Scientist: The target is a bacterial L-rhamnose mutarotase: MTKRYTMALDLKDDPTLIAEYEKFHQAVWPEIQKSIKDAGIEVMEIYRWENRLFMIMETTEDFSFEKKAAMDAANPKVREWEDLMWTYQQGLPGVPEGEKWQVMNKIFEL

The starting minibinder is: NEEEIKKTKKKLKRAKKELKKFRKVLKKAKKEPDTPSNRKAIRAIEKYIRQLEREIKKLEKKLAKLQQ

Co-folded model of the target and the binder:
Amino acid sequence: MTKRYTMALDLKDDPTLIAEYEKFHQAVWPEIQKSIKDAGIEVMEIYRWENRLFMIMETTEDFSFEKKAAMDAANPKVREWEDLMWTYQQGLPGVPEGEKWQVMNKIFEL
Amino acid sequence: NEEEIKKTKKKLKRAKKELKKFRKVLKKAKKEPDTPSNRKAIRAIEKYIRQLEREIKKLEKKLAKLQQ
């Protein structure tokens, strides 16, 4: 029925920037919330430990990262939000510069 | 075999509708100013269009085989 993805990303390791990032997520812009729902994302949760982020998404069966990227590219508010978020975020070690969230592999299930 | 043909036809119809939609999105994006940000946006839209075109070809080929 639904698909589940887990993803990781880092924040810049600065307590002030981390606090600001979290503050933005207490009142995510309505246009961004709508864009997420329009892409077929039904659940999105973001967790933090130190400067490491972990995201869980649950999506409709027809969800596509490529489609979401195309929708986002055509949405000025999403482009503005992503640029703003990047000022707080940083790529994981070993990931090409500019790449953001990385999809994680499941290594165990009970 | 009849159920698979019906399912494939439905997927093909949806993919063609999606392709038409994003070709319009691309046309609109190309009317924007020629900036690095807009060029990146155009590339993302074009990538998805190419993915849809490949998917449609696969579905058409599958449908042709199922109807032999």
């Amino acid at each position: 029925m639904t698909k589940r993805y887990t993803m990781a990303l880092d924040l810049k390791d600065d307590p002030t920037l981390i606090a600001e990032y979290e503050k933005f997520h207490q009142a995510v812009w309505p246009e961004i919330q709508k864009s997420i729902k329009d892409a077929g994302i039904e659940v999105m949760e973001i967790y933090r430990w130190e400067n490491r982020l972990f995201m869980i998404m649950e999506t409709t069966e027809d969800f596509s990262f490529e489609k979401k990227a195309a929708m986002d590219a055509a949405n000025p508010k999403v482009r503005e939000w992503e640029d703003l978020m990047w000022t707080y975020q940083q790529g994981l070690p070993g990931v090409p510069e500019g790449e953001k969230w990385q999809v994680m592999n499941k290594i165990f299930e009970l | 075999n009849e159920e698979e043909i019906k399912k494939t036809k439905k997927k093909l119809k949806r993919a063609k509708k999606e392709l038409k939609k994003f070709r319009k999105v691309l046309k609109k994006a190309k009317k924007e100013p020629d900036t690095p940000s807009n060029r990146k946006a155009i590339r993302a839209i074009e990538k998805y269009i190419r993915q849809l075109e490949r998917e449609i070809k696969k579905l058409e080929k599958k449908l042709a085989k199922l109807q032999q």

All structures and binding outcomes here are computational estimates, and none has been measured.

The first step is Ala41→Ile, in the binder's second helix, where the alanine rests against the target's Ala73. Does this variant hold the target more tightly?

Colleague: Seemingly not; its predicted grip loosens, and we keep the starting design. No reliable bound arrangement emerges. Two facing alanines let helices sit very close, so I infer that the branched isoleucine lacks room.

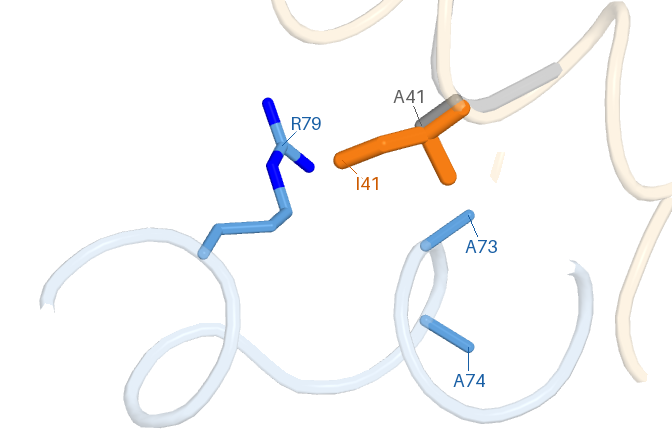
Ala41→Ile is laid onto the earlier pose near target Ala73, Ala74 and Arg79, with the old side chain gray, the new one orange and target residues blue. Here and below, any dashes link polar atoms that lie close in one sampled model; some don't hold up in repeat predictions, and the text doesn't count them.

Scientist: Gln51, also in the second helix, only grazes the target's Ser64 and Glu66. Tell me plainly whether Gln51→Trp helps or harms.

Colleague: Neither, really, in the prediction, so it is not kept. The tryptophan finds no lasting partner on the target. A large ring probably adds little unless it has a surface to lie against.

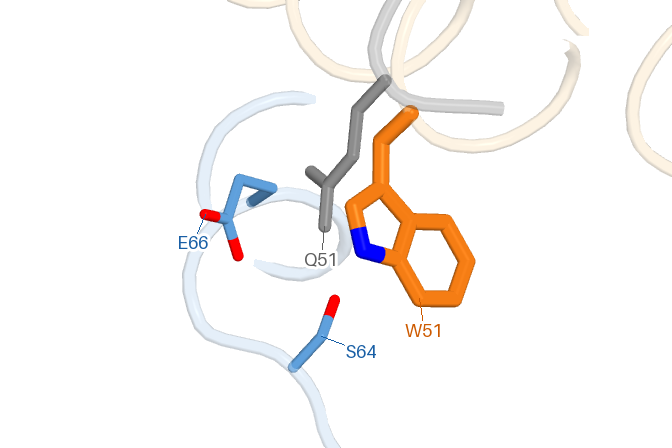
Gln51→Trp is shown with target Ser64 and Glu66.

Scientist: The binder's Tyr48 lies against the target's Glu66, Lys67 and Ala70. What happens with Tyr48→Arg?

Colleague: Predicted binding deteriorates sharply, and the starting design stays. The variant cannot be placed on the target with confidence. Arginine might seem a match for Glu66, but it also brings positive charge near Lys67 and removes a ring that likely covers Ala70 and the carbon stretches of both charged side chains.

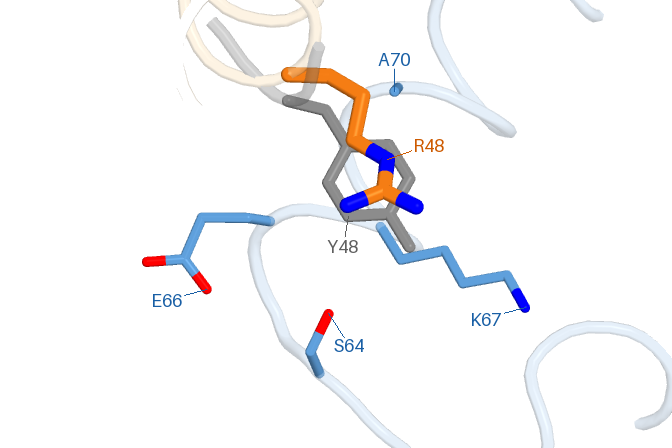
Tyr48→Arg is shown with target Ser64, Glu66, Lys67 and Ala70.

Scientist: In the second helix, Ser37 hydrogen-bonds to the target's Arg79, and Ile45 sits against its Ala70 and Ala73. Does Ser37→Glu/Ile45→Ala reduce the hold?

Colleague: Yes, the modelled hold is reduced, and the pair is dropped. There is no dependable complex to inspect. Shrinking isoleucine may leave a gap over the target's alanines, but I cannot separate that from the effect of replacing the serine.

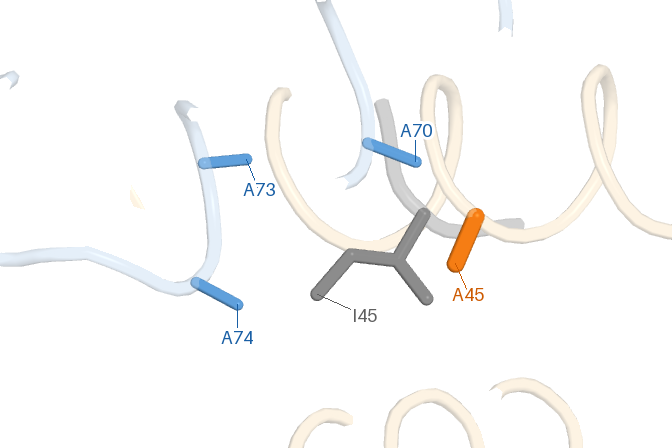
Ile45→Ala is shown with target Ala70, Ala73 and Ala74.

Scientist: Glu18, in the first helix, forms a salt bridge with the target's Lys67, while Tyr48 covers that lysine, Glu66 and Ala70. Is Glu18→Gln/Tyr48→Leu bad news for binding?

Colleague: No, the prediction is neutral, and neither edit is carried forward. Gln18 hydrogen-bonds to the target's Lys67 and touches its Asp62, while Leu48 reaches Glu66 and Lys67 but not Ala70. The binder also shifts. Its Arg14 gains a salt bridge with target Glu61, and its Lys21 meets target Met71 and hydrogen-bonds to the Asp38 backbone. Its Phe22 and Ile45 both leave Ala70. The gains may offset the lost packing.

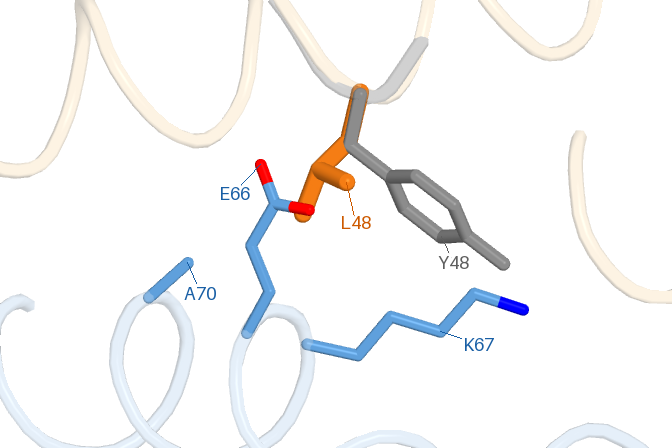
Tyr48→Leu is shown with target Glu66, Lys67 and Ala70, the old binder laid onto the new pose.

Scientist: Val25, in the first helix, just brushes the target's Ala74, and Ser37 has its hydrogen bond to target Arg79. Does the Val25→Phe/Ser37→Gln variant hold on more tightly?

Colleague: Seemingly not; its computed grip stays similar, so we stay with the start. Phe25 settles against Ala74, while Gln37 makes no consistent contact. Added packing may balance a lost hydrogen bond, or both may matter little here.

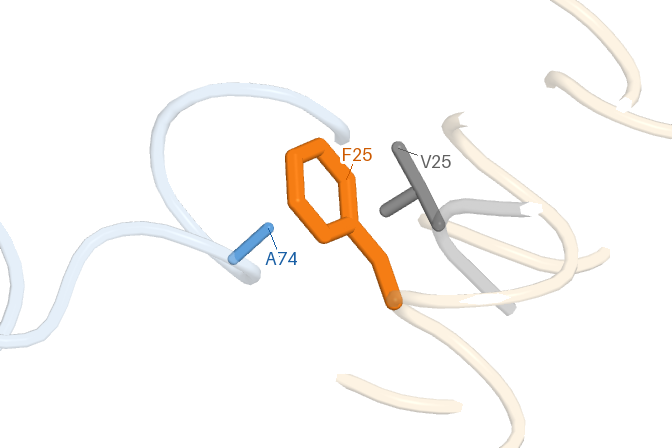
Val25→Phe is shown with target Ala74.

Scientist: Phe22, in the first helix, rests on the target's Ala70 and Met71. Does Phe22→Tyr help or harm?

Colleague: It helps predicted binding, and this becomes the best design so far. Tyr22 keeps Ala70 but no longer touches Met71, and the binder's Ile45 loses Ala70, so the contacts do not explain the gain. Tyrosine preserves the ring and adds a hydroxyl that might suit a partly exposed position, though no new hydrogen bond to the target appears.

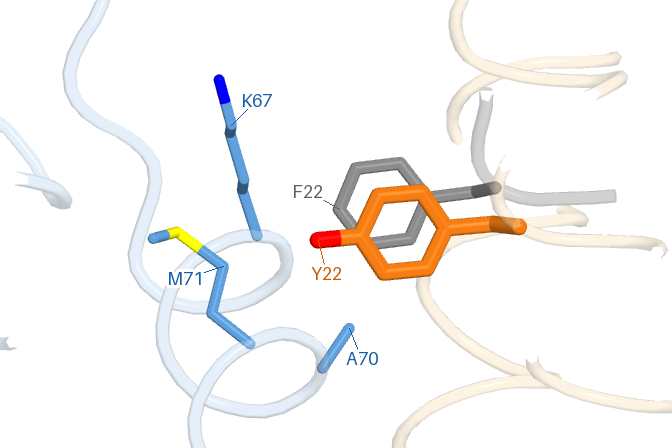
Phe22→Tyr is shown with target Lys67, Ala70 and Met71.

Scientist: On that design, Glu18 pairs with the target's Lys67, and Lys30, further along the first helix, has no regular target partner. What happens with Glu18→Asp/Lys30→Leu?

Colleague: Binding is predicted to improve, and both edits join Tyr22. Asp18 keeps the salt bridge, and Leu30 also stays off the target. The shorter acid may give up less freedom on pairing, or leucine may steady the binder's helix. Neither is tried alone, so neither gets the credit.

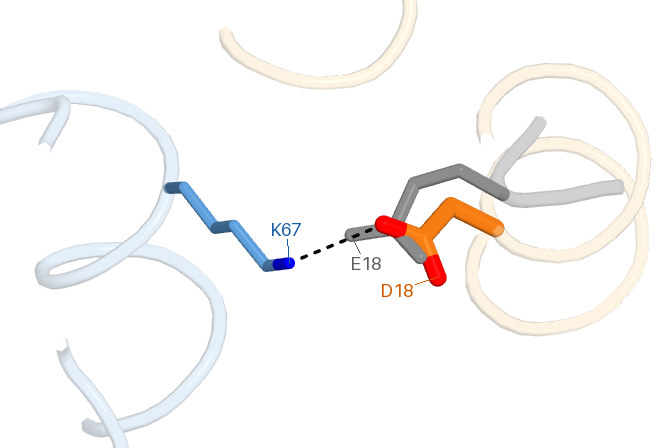
Glu18→Asp is shown with target Lys67.

Scientist: With those three edits in place, the binder's Ala41 still sits against target Ala73. Does Ala41→Ile reduce the hold in this setting?

Colleague: Yes, the expected hold is greatly reduced, and alanine stays. Again no convincing complex forms. The same direction in two backgrounds supports the idea that this spot is too tight for isoleucine.

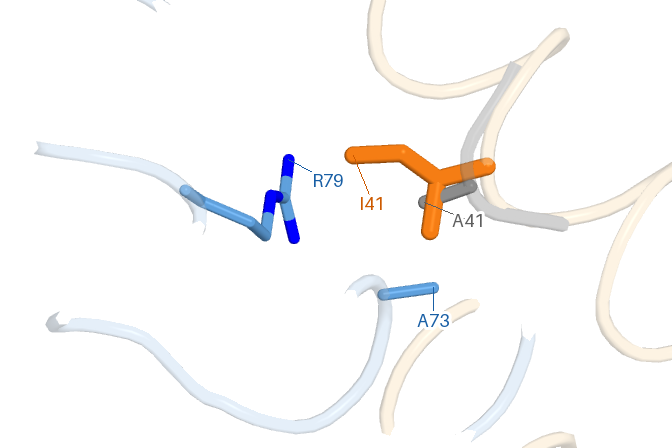
Ala41→Ile is laid onto the earlier pose beside target Ala73 and Arg79.

Scientist: The binder's Ser37 hydrogen-bonds to target Arg79, and its Gln51 now hydrogen-bonds to target Ser64 and leans on Glu66. Is Ser37→Phe/Gln51→Ser bad news?

Colleague: Yes, predicted binding suffers badly, and the pair is discarded. Phe37 finds no stable contact, and Ser51 scarcely reaches Glu66. Losing polar links at both ends of the helix's binding face may be the cost. Each position has been changed in an earlier step without a net penalty, so I would not call either link essential by itself.

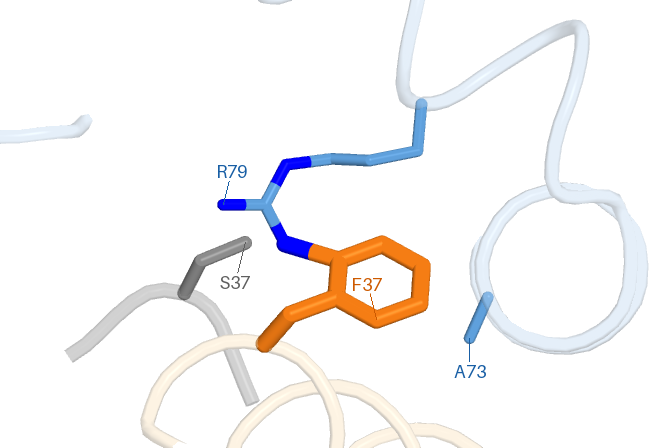
Ser37→Phe is shown with target Ala73 and Arg79.

Scientist: Glu53, in the second helix, makes no sustained contact with the target. Does Glu53→Lys tighten the grip?

Colleague: Seemingly not; the modelled grip stays similar, and the edit is left out. Lysine does not engage the target either, so the charge reversal is probably too remote to matter.

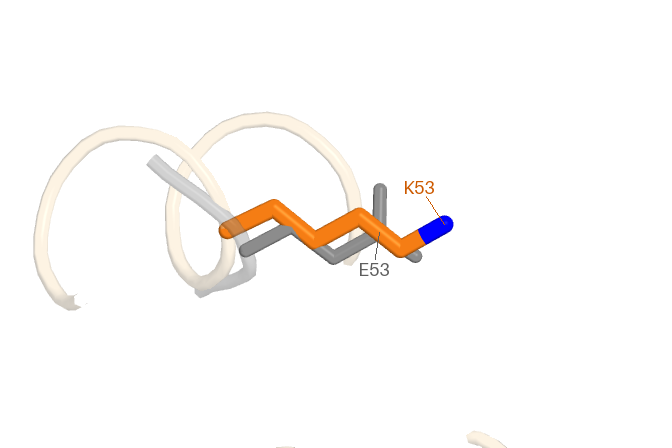
Glu53→Lys is shown with no target residue near enough to draw.

Scientist: Lys10, in the first helix, has no settled target contact, while Lys47, in the second, lies against target Glu66. Tell me whether Lys10→Arg/Lys47→Ala helps or harms.

Colleague: Neither, by the prediction, and the best design so far is unchanged. Neither new residue engages the target, and the binder's Lys40 loses a hydrogen bond to the backbone of target Gly98. That bond and the Lys47 contact therefore seem to contribute little.

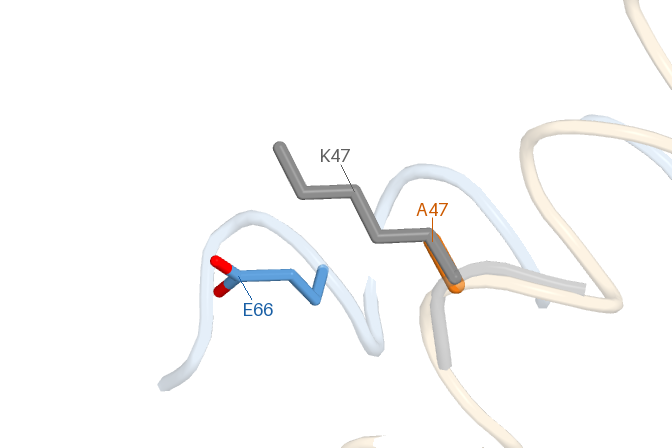
Lys47→Ala is shown with target Glu66.

Scientist: The binder's Val25 now rests against target Ala74. What happens with Val25→Met?

Colleague: Computed binding deteriorates greatly, so valine stays. Met25 still meets Ala74, and the binder's Ile45 even regains target Ala70, which leaves the loss unexplained. Size alone is a doubtful reason, since phenylalanine is tolerated here in the starting design alongside Ser37→Gln.

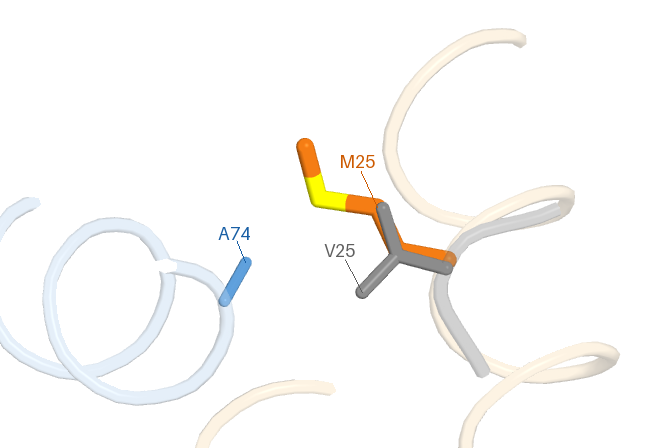
Val25→Met is shown with target Ala74.

Scientist: In the best design so far, Ile45 touches only the target's Ala73. Does Ile45→Leu reduce the hold?

Colleague: No, the predicted hold becomes firmer, and the edit is kept. Leu45 spans the target's Ala70 and Ala73, and the binder's Tyr22 reaches target Met71, although its Lys40 loses the bond to Gly98. Leucine is the same size as isoleucine but branches further from the backbone, which probably fits this flat patch better and also suits a helix.

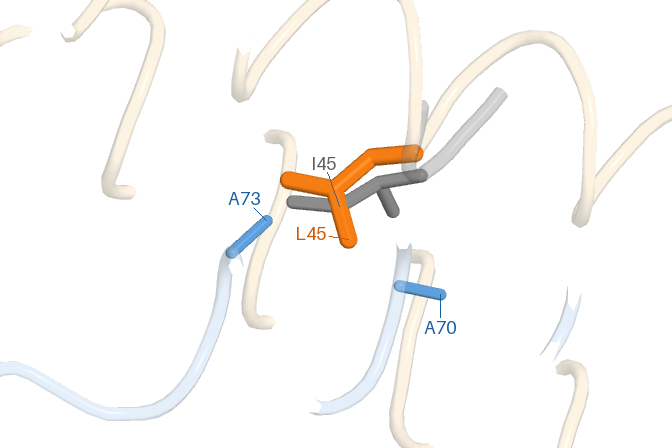
Ile45→Leu is shown with target Ala70 and Ala73.

Scientist: So the binder's Tyr22 covers target Ala70 and Met71, and its Leu45 covers Ala70 and Ala73. Is Tyr22→Ala/Leu45→Pro bad news?

Colleague: Yes, modelled binding suffers severely, and neither edit is kept. No trustworthy placement is found. Alanine removes the ring, and proline tends to break helices because it cannot donate a backbone hydrogen bond. Either could disrupt the packing around Ala70.

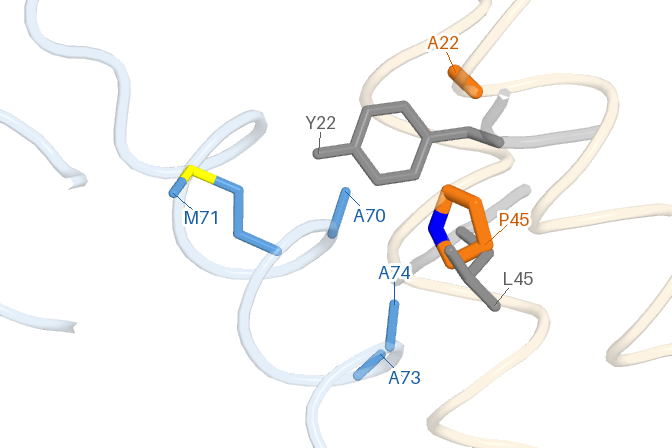
Tyr22→Ala/Leu45→Pro is shown with target Ala70, Met71, Ala73 and Ala74.

Scientist: The binder's Tyr22 still lies on target Ala70 and Met71, and its Tyr48 on Glu66, Lys67 and Ala70. Does the Tyr22→Val/Tyr48→Gln variant hold on more tightly?

Colleague: Seemingly not; its predicted grip loosens drastically, and both tyrosines stay. Its position on the target is uncertain. Replacing both rings with smaller side chains probably strips away much of the packing, though their shares cannot be separated.

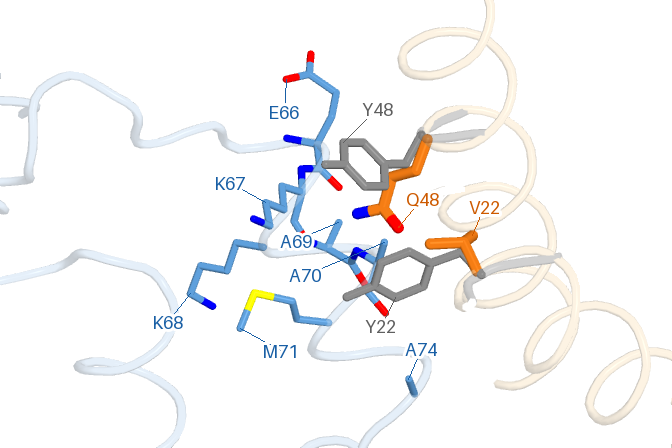
Tyr22→Val/Tyr48→Gln is laid onto the earlier pose with target Glu66, Lys67, Lys68, Ala69, Ala70, Met71 and Ala74.

Scientist: Which design is best overall?

Colleague: The one carrying Glu18→Asp/Phe22→Tyr/Lys30→Leu/Ile45→Leu. It is predicted to bind far better than the start, with a confidently modelled interface. Its sequence is: NEEEIKKTKKKLKRAKKDLKKYRKVLKKALKEPDTPSNRKAIRALEKYIRQLEREIKKLEKKLAKLQQ

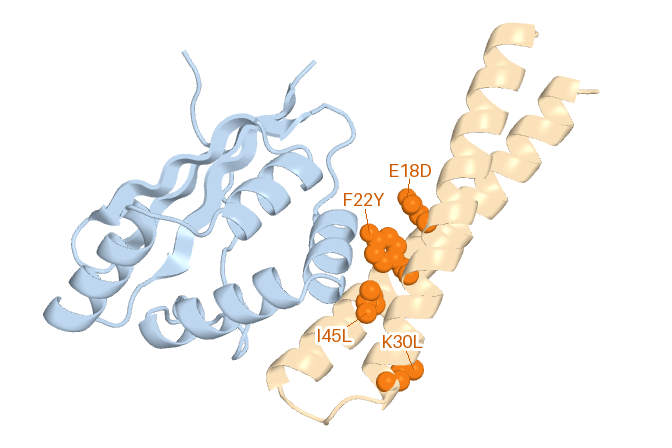
The final complex shows the target in pale blue and the binder in pale orange, with side chains that differ from the start as orange spheres.

Scientist: What does this target want from a binder?

Colleague: The predictions favor close nonpolar packing on the target's alanine-rich helix, centred on Ala70 and Ala73. On the binder, that means tyrosine rings at 22 and 48, leucine at 45 and a small alanine at 41. Its Val25 and Ala44 extend the patch over target Ala74 and Ala69.

Around the rim, the favored design has polar partners: binder Asp18 pairs with target Lys67, binder Glu32 and Asn38 engage target Arg79, and binder Ser37 now hydrogen-bonds to target Asp83. No step isolates these, so their individual worth is less certain.

The predictions argue against isoleucine at 41, arginine at 48 and methionine at 25. From paired edits, they also discourage removing both rings, combining alanine at 22 with proline at 45, and combining Ser37→Glu with Ile45→Ala or Ser37→Phe with Gln51→Ser. At the interface, they favor modest changes that keep a side chain's character and refine its fit.